# A minibinder against GDP-L-fucose synthase

A lone cysteine, the only one in the target sequence, sat on a helix within the chosen site on GDP-L-fucose synthase from Pseudomonadota. Nonpolar side chains surrounded it, with a β-strand and a histidine-bearing loop nearby. The starting design was a 68-residue minibinder. All structures described here were modelled, and every verdict on binding was a prediction from the modelled interface, not a measurement.

Target sequence: MKSYNRQYDTDFRSVMPTNLYGPHDNFHSQNSHVIPALLRRFHEAKLNHESQVEIWGSGNARREFLHVDDLAQACLFVMQQDKAHYQTQTKSMLSHLNVGTGQEVSIRELAETIKAVTAFPGALIFDSSKPDGTPRKLLDVSKLNGLGWQAKISLEAGLRDTYQWFVAHDDVRL

Starting binder: MSEELQKKVIETMPKLRPELDDEVEANADRPEKEHVRRVILDEGGEVVLELRARYKDGGMLIDARLRQ

Predicted starting complex, target first:
């Protein structure tokens, strides 16, 4: 091929995903994101027969989470759109499409779901003397929805999928 | 896009995502570093998808392009 990738070869399509989670996440770092950190904490608490899990903050902060498989599907969807149709939802000024579920949950709701997914039988305790972190982020997904794409994986189903992956790979690392 | 290429993207994206997250966050202080680049290859070793990720507004902006 004699042509080089020049600046006018510009059919990049831009997406900004909300908070992502799923298989292959980082479960073992001190800097893990909230979902893998909670999945690991509840799992270990269950195996160690702990009576409770303590979570920092009030539980009131709200977050949107998107499963990585939905991100992959959204990327395929966006790249397969007719260029003119894609442009109806973007502007000439380097616009992007947000990719999310359009639904937020509180950290309390997330933790209760993770408790159920891991089958941890103990109590869930929130320490409101600790900071809540970022209060809220919910993306406006109307542009991508206007093209015809919506996330399909519910948070509970996505957490079960992620937990099953974690359990299957954590045994190898023991 | 062929069913095989779509399957390749679906299978590879979950593995690439944490690498992109980690590297984008590591470069958040250096916006002129522009992007973290990853590619997905077909069975013949040709690029089928190019991803460029960078930090923007507290999140990750991904620019994607299909390459035939």
């Amino acid at each position: 091929m004699k042509s080089y990738n020049r600046q006018y070869d510009t059919d990049f399509r831009s997406v900004m995903p909300t908070n992502l989670y799923g298989p292959h996440d980082n479960f073992h770092s001190q800097n893990s994101h909230v979902i893998p950190a909670l999945l690991r904490r509840f799992h270990e608490a269950k195996l160690n027969h702990e009576s409770q899990v303590e979570i920092w903050g009030s539980g009131n902060a709200r977050r949107e989470f998107l499963h990585v498989d939905d991100l992959a599907q959204a990327c395929l969807f966006v790249m397969q759109q007719d260029k003119a149709h894609y442009q109806t939802q973007t502007k000439s000024m380097l616009s992007h499409l947000n990719v999310g579920t359009g639904q937020e949950v509180s950290i309390r709701e997330l933790a209760e779901t993770i408790k159920a997914v891991t089958a941890f039988p103990g109590a869930l305790i929130f320490d409101s003397s600790k900071p809540d972190g970022t209060p809220r982020k919910l993306l406006d997904v109307s542009k991508l929805n206007g093209l015809g794409w919506q996330a399909k994986i519910s948070l509970e189903a996505g957490l079960r999928d992620t937990y099953q992956w974690f359990v299957a790979h954590d045994d190898v690392r023991l | 896009m062929s069913e095989e290429l779509q399957k390749k993207v679906i299978e590879t994206m979950p593995k690439l995502r944490p690498e992109l997250d980690d590297e984008v966050e590591a470069n958040a202080d250096r916006p002129e570093k522009e992007h973290v680049r990853r590619v997905i290859l077909d069975e013949g070793g040709e690029v089928v998808l190019e991803l460029r990720a960078r930090y923007k507004d507290g999140g990750m902006l991904i620019d994607a392009r299909l390459r035939q």

The binder's first helix lay along target Val68, Ala72, Cys75 and Leu76 and reached the loop around target His24. Its third strand formed backbone hydrogen bonds with target Arg13 and Val15. In each round, a script mutated the best design so far, called the parent.

## The binder's helix and edge strand

Round 1 combined V9Q in the helix with I62L in the third strand, and predicted affinity fell. Binder Val9 had rested against target Leu76, whereas glutamine only grazed target Lys152. Binder Leu62 kept the isoleucine's contacts with target Val15 and Pro17 and added Leu71. The binder shifted, its helix reaching toward target Ile153 and Ala157, perhaps because glutamine was a poor partner for a leucine.

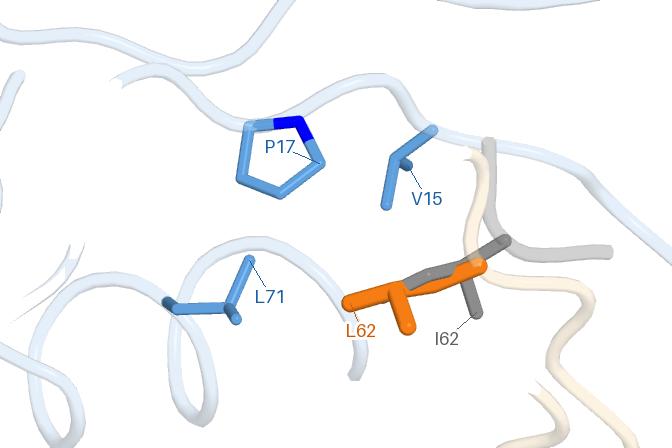
I62L beside target Val15, Pro17 and Leu71, with the old side chain gray, the new one orange and target residues blue. Here and below, any dashes link polar atoms that lie close in one sampled model; the text follows the consensus of the predictions, so the two can differ.

In round 2, the helix mutations R17Q and P18L left predicted binding about the same. At binder position 17, glutamine gave up the arginine's salt bridge to target Asp25 but stayed against Leu20 and met His33. At position 18, leucine touched target Asn26 where proline had touched His24. The salt bridge seemed dispensable, and the parent was kept.

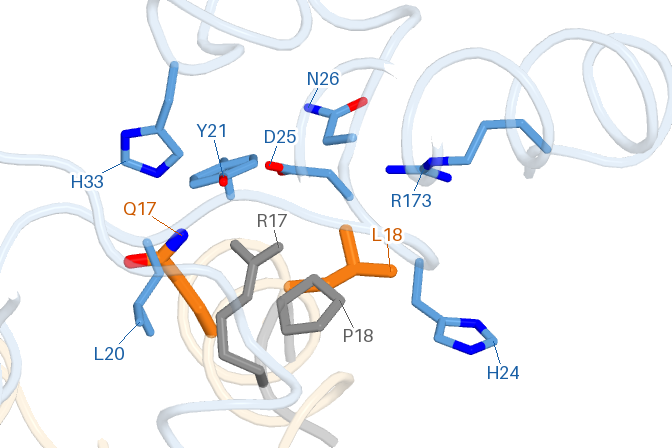
R17Q and P18L near target Leu20, His24, Asp25, Asn26 and His33.

Round 3 introduced D63N and R65Q in the third strand, and the design was predicted to bind better. Binder Asn63 retained the aspartate's hydrogen bond to target Ser14, though not its contact with Phe12. Binder Gln65 stayed on target Phe12 but left Asp11, which the arginine had touched. Neutral amides may have suited this partly aromatic surface, although the contacts did not clearly explain the gain. Both mutations passed into the new parent.

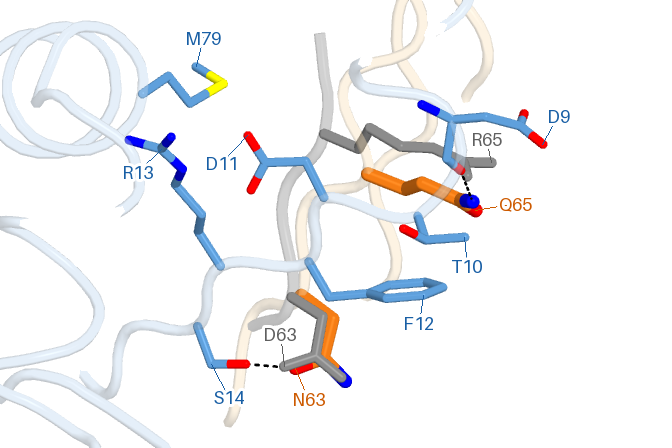
D63N and R65Q opposite target Asp11, Phe12, Arg13 and Ser14.

## The target's helical face and its borders

With I10K and K15S in the helix, round 4 was strongly disfavored by the calculation. Binder Ile10 had covered target Ala72 and Leu76; lysine kept Ala72 but traded Leu76 for Asp69. Binder Lys15 had lain against target His24, while the short serine found no stable partner. The binder moved, plausibly because of a charge on a nonpolar patch, the lost histidine contact, or both.

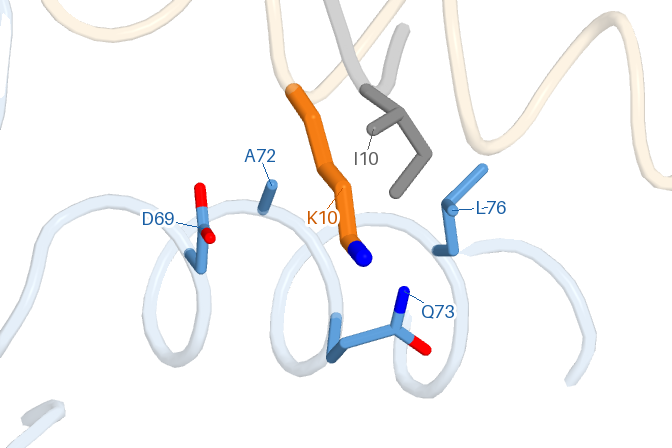
I10K among target Asp69, Ala72, Gln73 and Leu76.

Round 5, with L61F and A64H in the third strand, was predicted to bind more weakly. Binder Leu61 had touched target Met16 and His96, but phenylalanine held only Met16. Binder His64 preserved the alanine's backbone bond to target Arg13 and contact with Met79, adding a hydrogen bond to the Arg13 backbone and reaching Cys75 and Val78. These additions brought no net benefit, possibly because they put a polar ring in nonpolar surroundings.

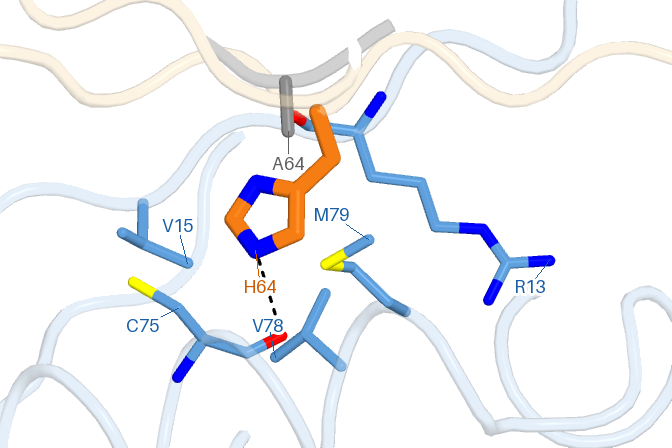
A64H beside target Arg13, Cys75, Val78 and Met79.

K15Y in the helix and R67E in the third strand made round 6 far inferior by the score. Binder Tyr15 kept the lysine's contact with target His24 and added a hydrogen bond to it. Binder Arg67 had only brushed target Tyr8, and glutamate made no lasting contact. These contacts did not account for the drop, although the pair did make the binder more negative near a site containing several aspartates.

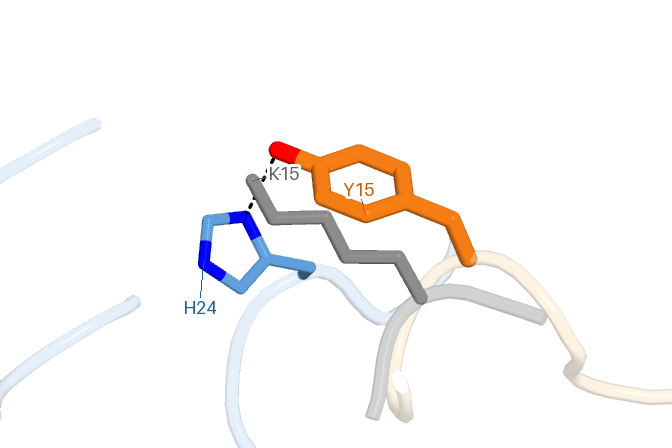
K15Y beside target His24.

Round 7 paired the helix mutations M13Q and D21M, and predicted affinity fell sharply. Binder Met13 had nestled among target Leu71, Ala72 and Cys75, whereas glutamine touched Asp69 as the binder repositioned. Binder Asp21 had hydrogen-bonded to target His33; methionine met Asn19 instead. The swaps may have mismatched both surfaces, putting an amide at a nonpolar patch and removing a polar partner from a histidine.

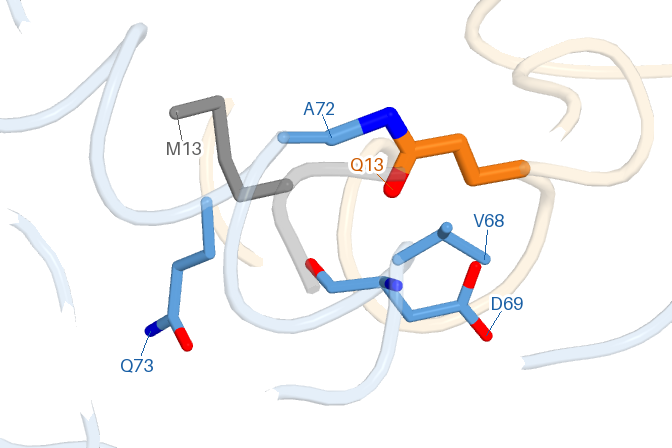
M13Q near target Val68, Asp69, Ala72 and Gln73, with the old binder laid onto the new pose.

In round 8, M13E and P14H, neighbors in the helix, were predicted to bind much worse. Binder Glu13 stayed by target Ala72 and Cys75 and hydrogen-bonded to the Ala72 backbone, but lost Leu71. Binder His14 kept the proline's contact with target Val68, reached Pro23 and His24, and hydrogen-bonded to Asp69. Burying a carboxylate is costly, and together with round 7 this suggested a preference for a nonpolar side chain at binder position 13.

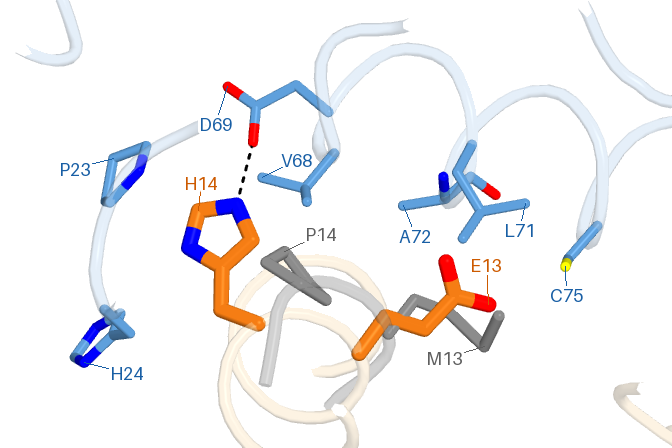
M13E and P14H among target His24, Val68, Asp69, Ala72 and Cys75.

Round 9 tested R17V in the helix and Y55Q in the second strand, with no appreciable change in the score. Binder Val17 abandoned the arginine's contacts with target Leu20, Asp25 and His33 and touched Leu71 instead. Binder Tyr55 had scarcely reached target His33, and glutamine had no steady partner. The salt bridge again appeared expendable, and the parent remained.

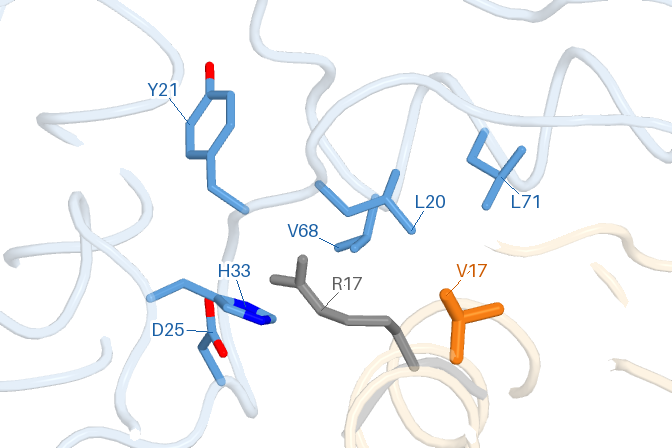
R17V near target Leu20, Asp25, His33 and Leu71.

D21L in the helix and I62L in the third strand, tried in round 10, were heavily disfavored by the calculation. Binder Leu21 touched target His33 but could not reproduce the aspartate's hydrogen bond. Binder Leu62 remained bonded to the backbone of target Val15 but lost the isoleucine's contacts with Pro17 and Leu71. Both positions had now featured twice in lower-scoring designs, though neither had been changed alone.

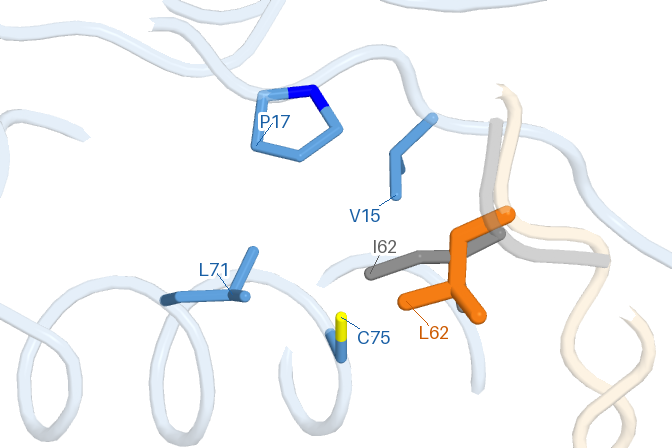
I62L beside target Val15, Pro17, Leu71 and Cys75.

## Along the paired strands

Round 11 placed A64L and L66A in the third strand, and predicted affinity held level. Binder Leu64 kept the alanine's backbone bond to target Arg13 and contact with Met79, while extending to Cys75. Binder Ala66 preserved the leucine's backbone bond to target Asp11. Such bonds do not require a particular side chain, which may explain the tolerance. The parent was retained.

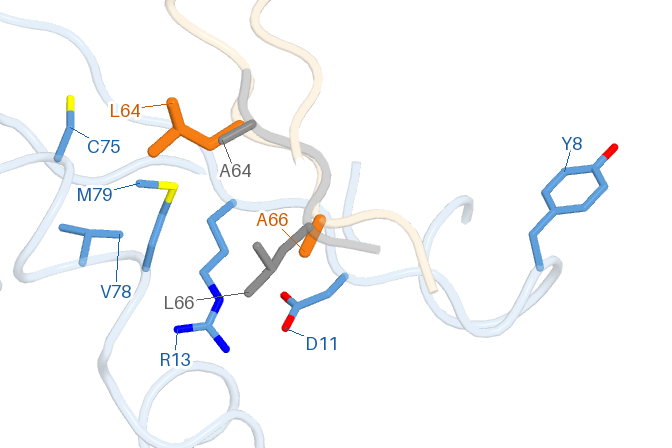
A64L and L66A opposite target Asp11, Arg13, Cys75 and Met79.

After M60Y and L61T in the same strand, the round 12 design was predicted to bind worse. Binder Met60 had only skimmed the target around Met16 and Pro17, and tyrosine found no stable contact. Binder Thr61 lost the leucine's hold on target Met16 and His96, and the binder shifted. Threonine was perhaps too short and polar to span those residues.

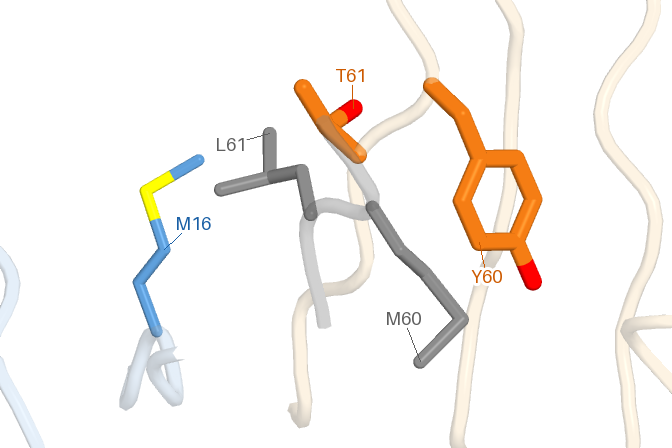
M60Y and L61T near target Met16, with the old binder laid onto the new pose.

Round 13 altered that strand with L61N and L66I and proved inferior by the score. Binder Asn61 likewise lost target Met16 and His96. As the binder moved, its residue 66 switched backbone partners from target Asp11 to Arg13, and the isoleucine met Cys75, Val78 and Met79, suggesting that the strand had slipped. Every replacement of binder Leu61 had lost target His96, so the leucine's shape may have mattered along with its hydrophobicity.

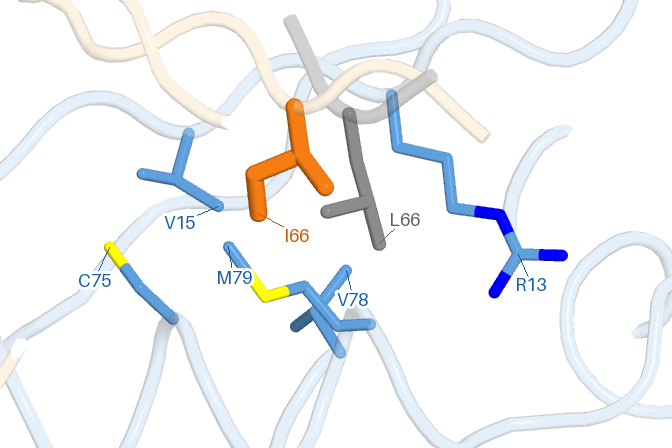
L66I near target Arg13, Cys75, Val78 and Met79, with the old binder laid onto the new pose.

## Between the target's helix and histidine loop

Round 14 brought R17F and P18F into the helix, and the design was predicted to bind more tightly. Binder Phe17 exchanged the arginine's contacts with target Leu20, Asp25 and His33 for the nonpolar Val68, Leu71, Ala72 and Cys75. Binder Phe18 kept the proline's contacts with target His24 and Asp25 and spread across Leu20, Tyr21, Gly22 and Val68. The rings probably buried surface that the smaller substitutions of rounds 2 and 9 could not, though their separate contributions were unresolved. This design became the parent.

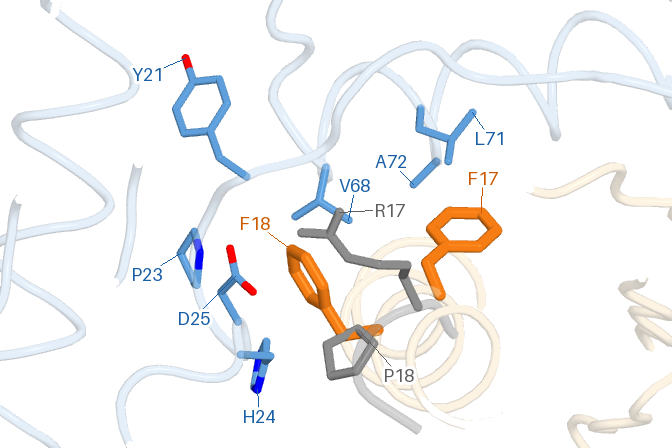
R17F and P18F among target Tyr21, His24, Asp25, Val68, Leu71 and Ala72.

In round 15, F17H in the helix and K56V in the second strand lowered predicted affinity. Binder His17 retained only target Leu71 among the phenylalanine's partners, while binder Val56 touched target Met16 as lysine had. The smaller, more polar ring was therefore the likelier cause.

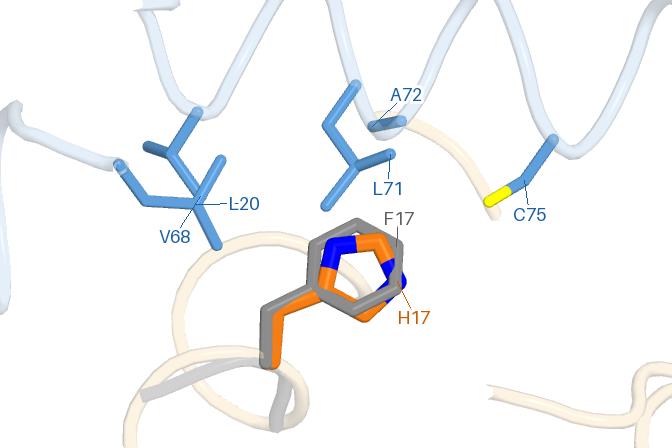
F17H near target Val68, Leu71, Ala72 and Cys75.

Round 16 carried the helix mutations F17Y and F18I and was predicted to bind far more weakly. Binder Tyr17 held target Leu71, Ala72 and Cys75 but lost Val68. Binder Ile18 kept target His24, Asp25 and Val68 but no longer reached Leu20, Tyr21 or Gly22. A hydroxyl in nonpolar surroundings and reduced coverage of the loop could each have contributed.

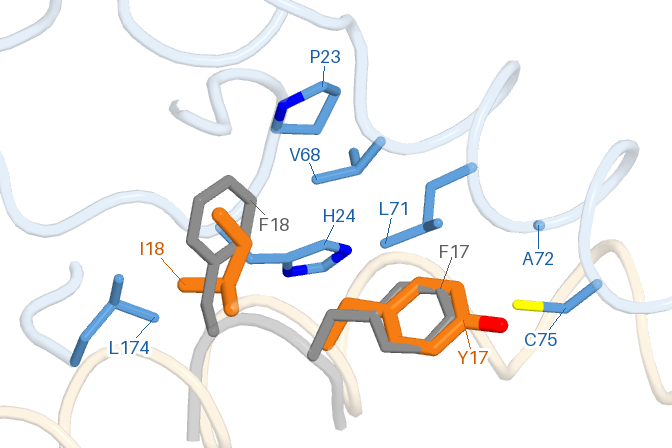
F17Y and F18I among target His24, Val68, Leu71, Ala72 and Cys75.

## The interface as a whole

The best design was that of round 14, carrying R17F, P18F, D63N and R65Q. It was predicted to bind far better than the starting binder, and its interface was modelled with confidence.

Final binder: MSEELQKKVIETMPKLFFELDDEVEANADRPEKEHVRRVILDEGGEVVLELRARYKDGGMLINAQLRQ

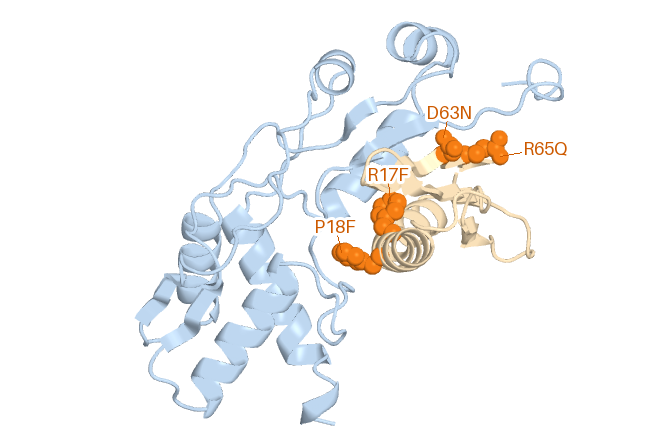
The final complex, with the target pale blue, the binder pale orange and side chains differing from the start as orange spheres.

Because mutations came in pairs, preferences at single positions remained inferences. The predictions favored nonpolar cover for the target helix from Val68 to Leu76, supplied by binder Val9, Ile10, Met13, Pro14 and Phe17, although Val9 no longer made contact in the final model. They favored a broad aromatic side chain, binder Phe18, against the target loop from Leu20 to Asp25, with Lys15 retained beside target His24. Keeping binder Asp21 was also favored over nonpolar replacements.

Along the strand, the calculations favored backbone pairing with target Arg13 and Val15, isoleucine at binder position 62, and leucine at 61 spanning target Met16 and His96. Neutral amides at binder positions 63 and 65 suited target Ser14 and Phe12, while position 64 accepted alanine or, alongside Ala66, leucine.

The predictions argued against polar or charged side chains at binder positions 9, 10, 13 and 61, and against histidine or tyrosine in place of Phe17. They gave little reason to preserve the salt bridge to target Asp25, or to pursue extra hydrogen bonds at the expense of nonpolar fit.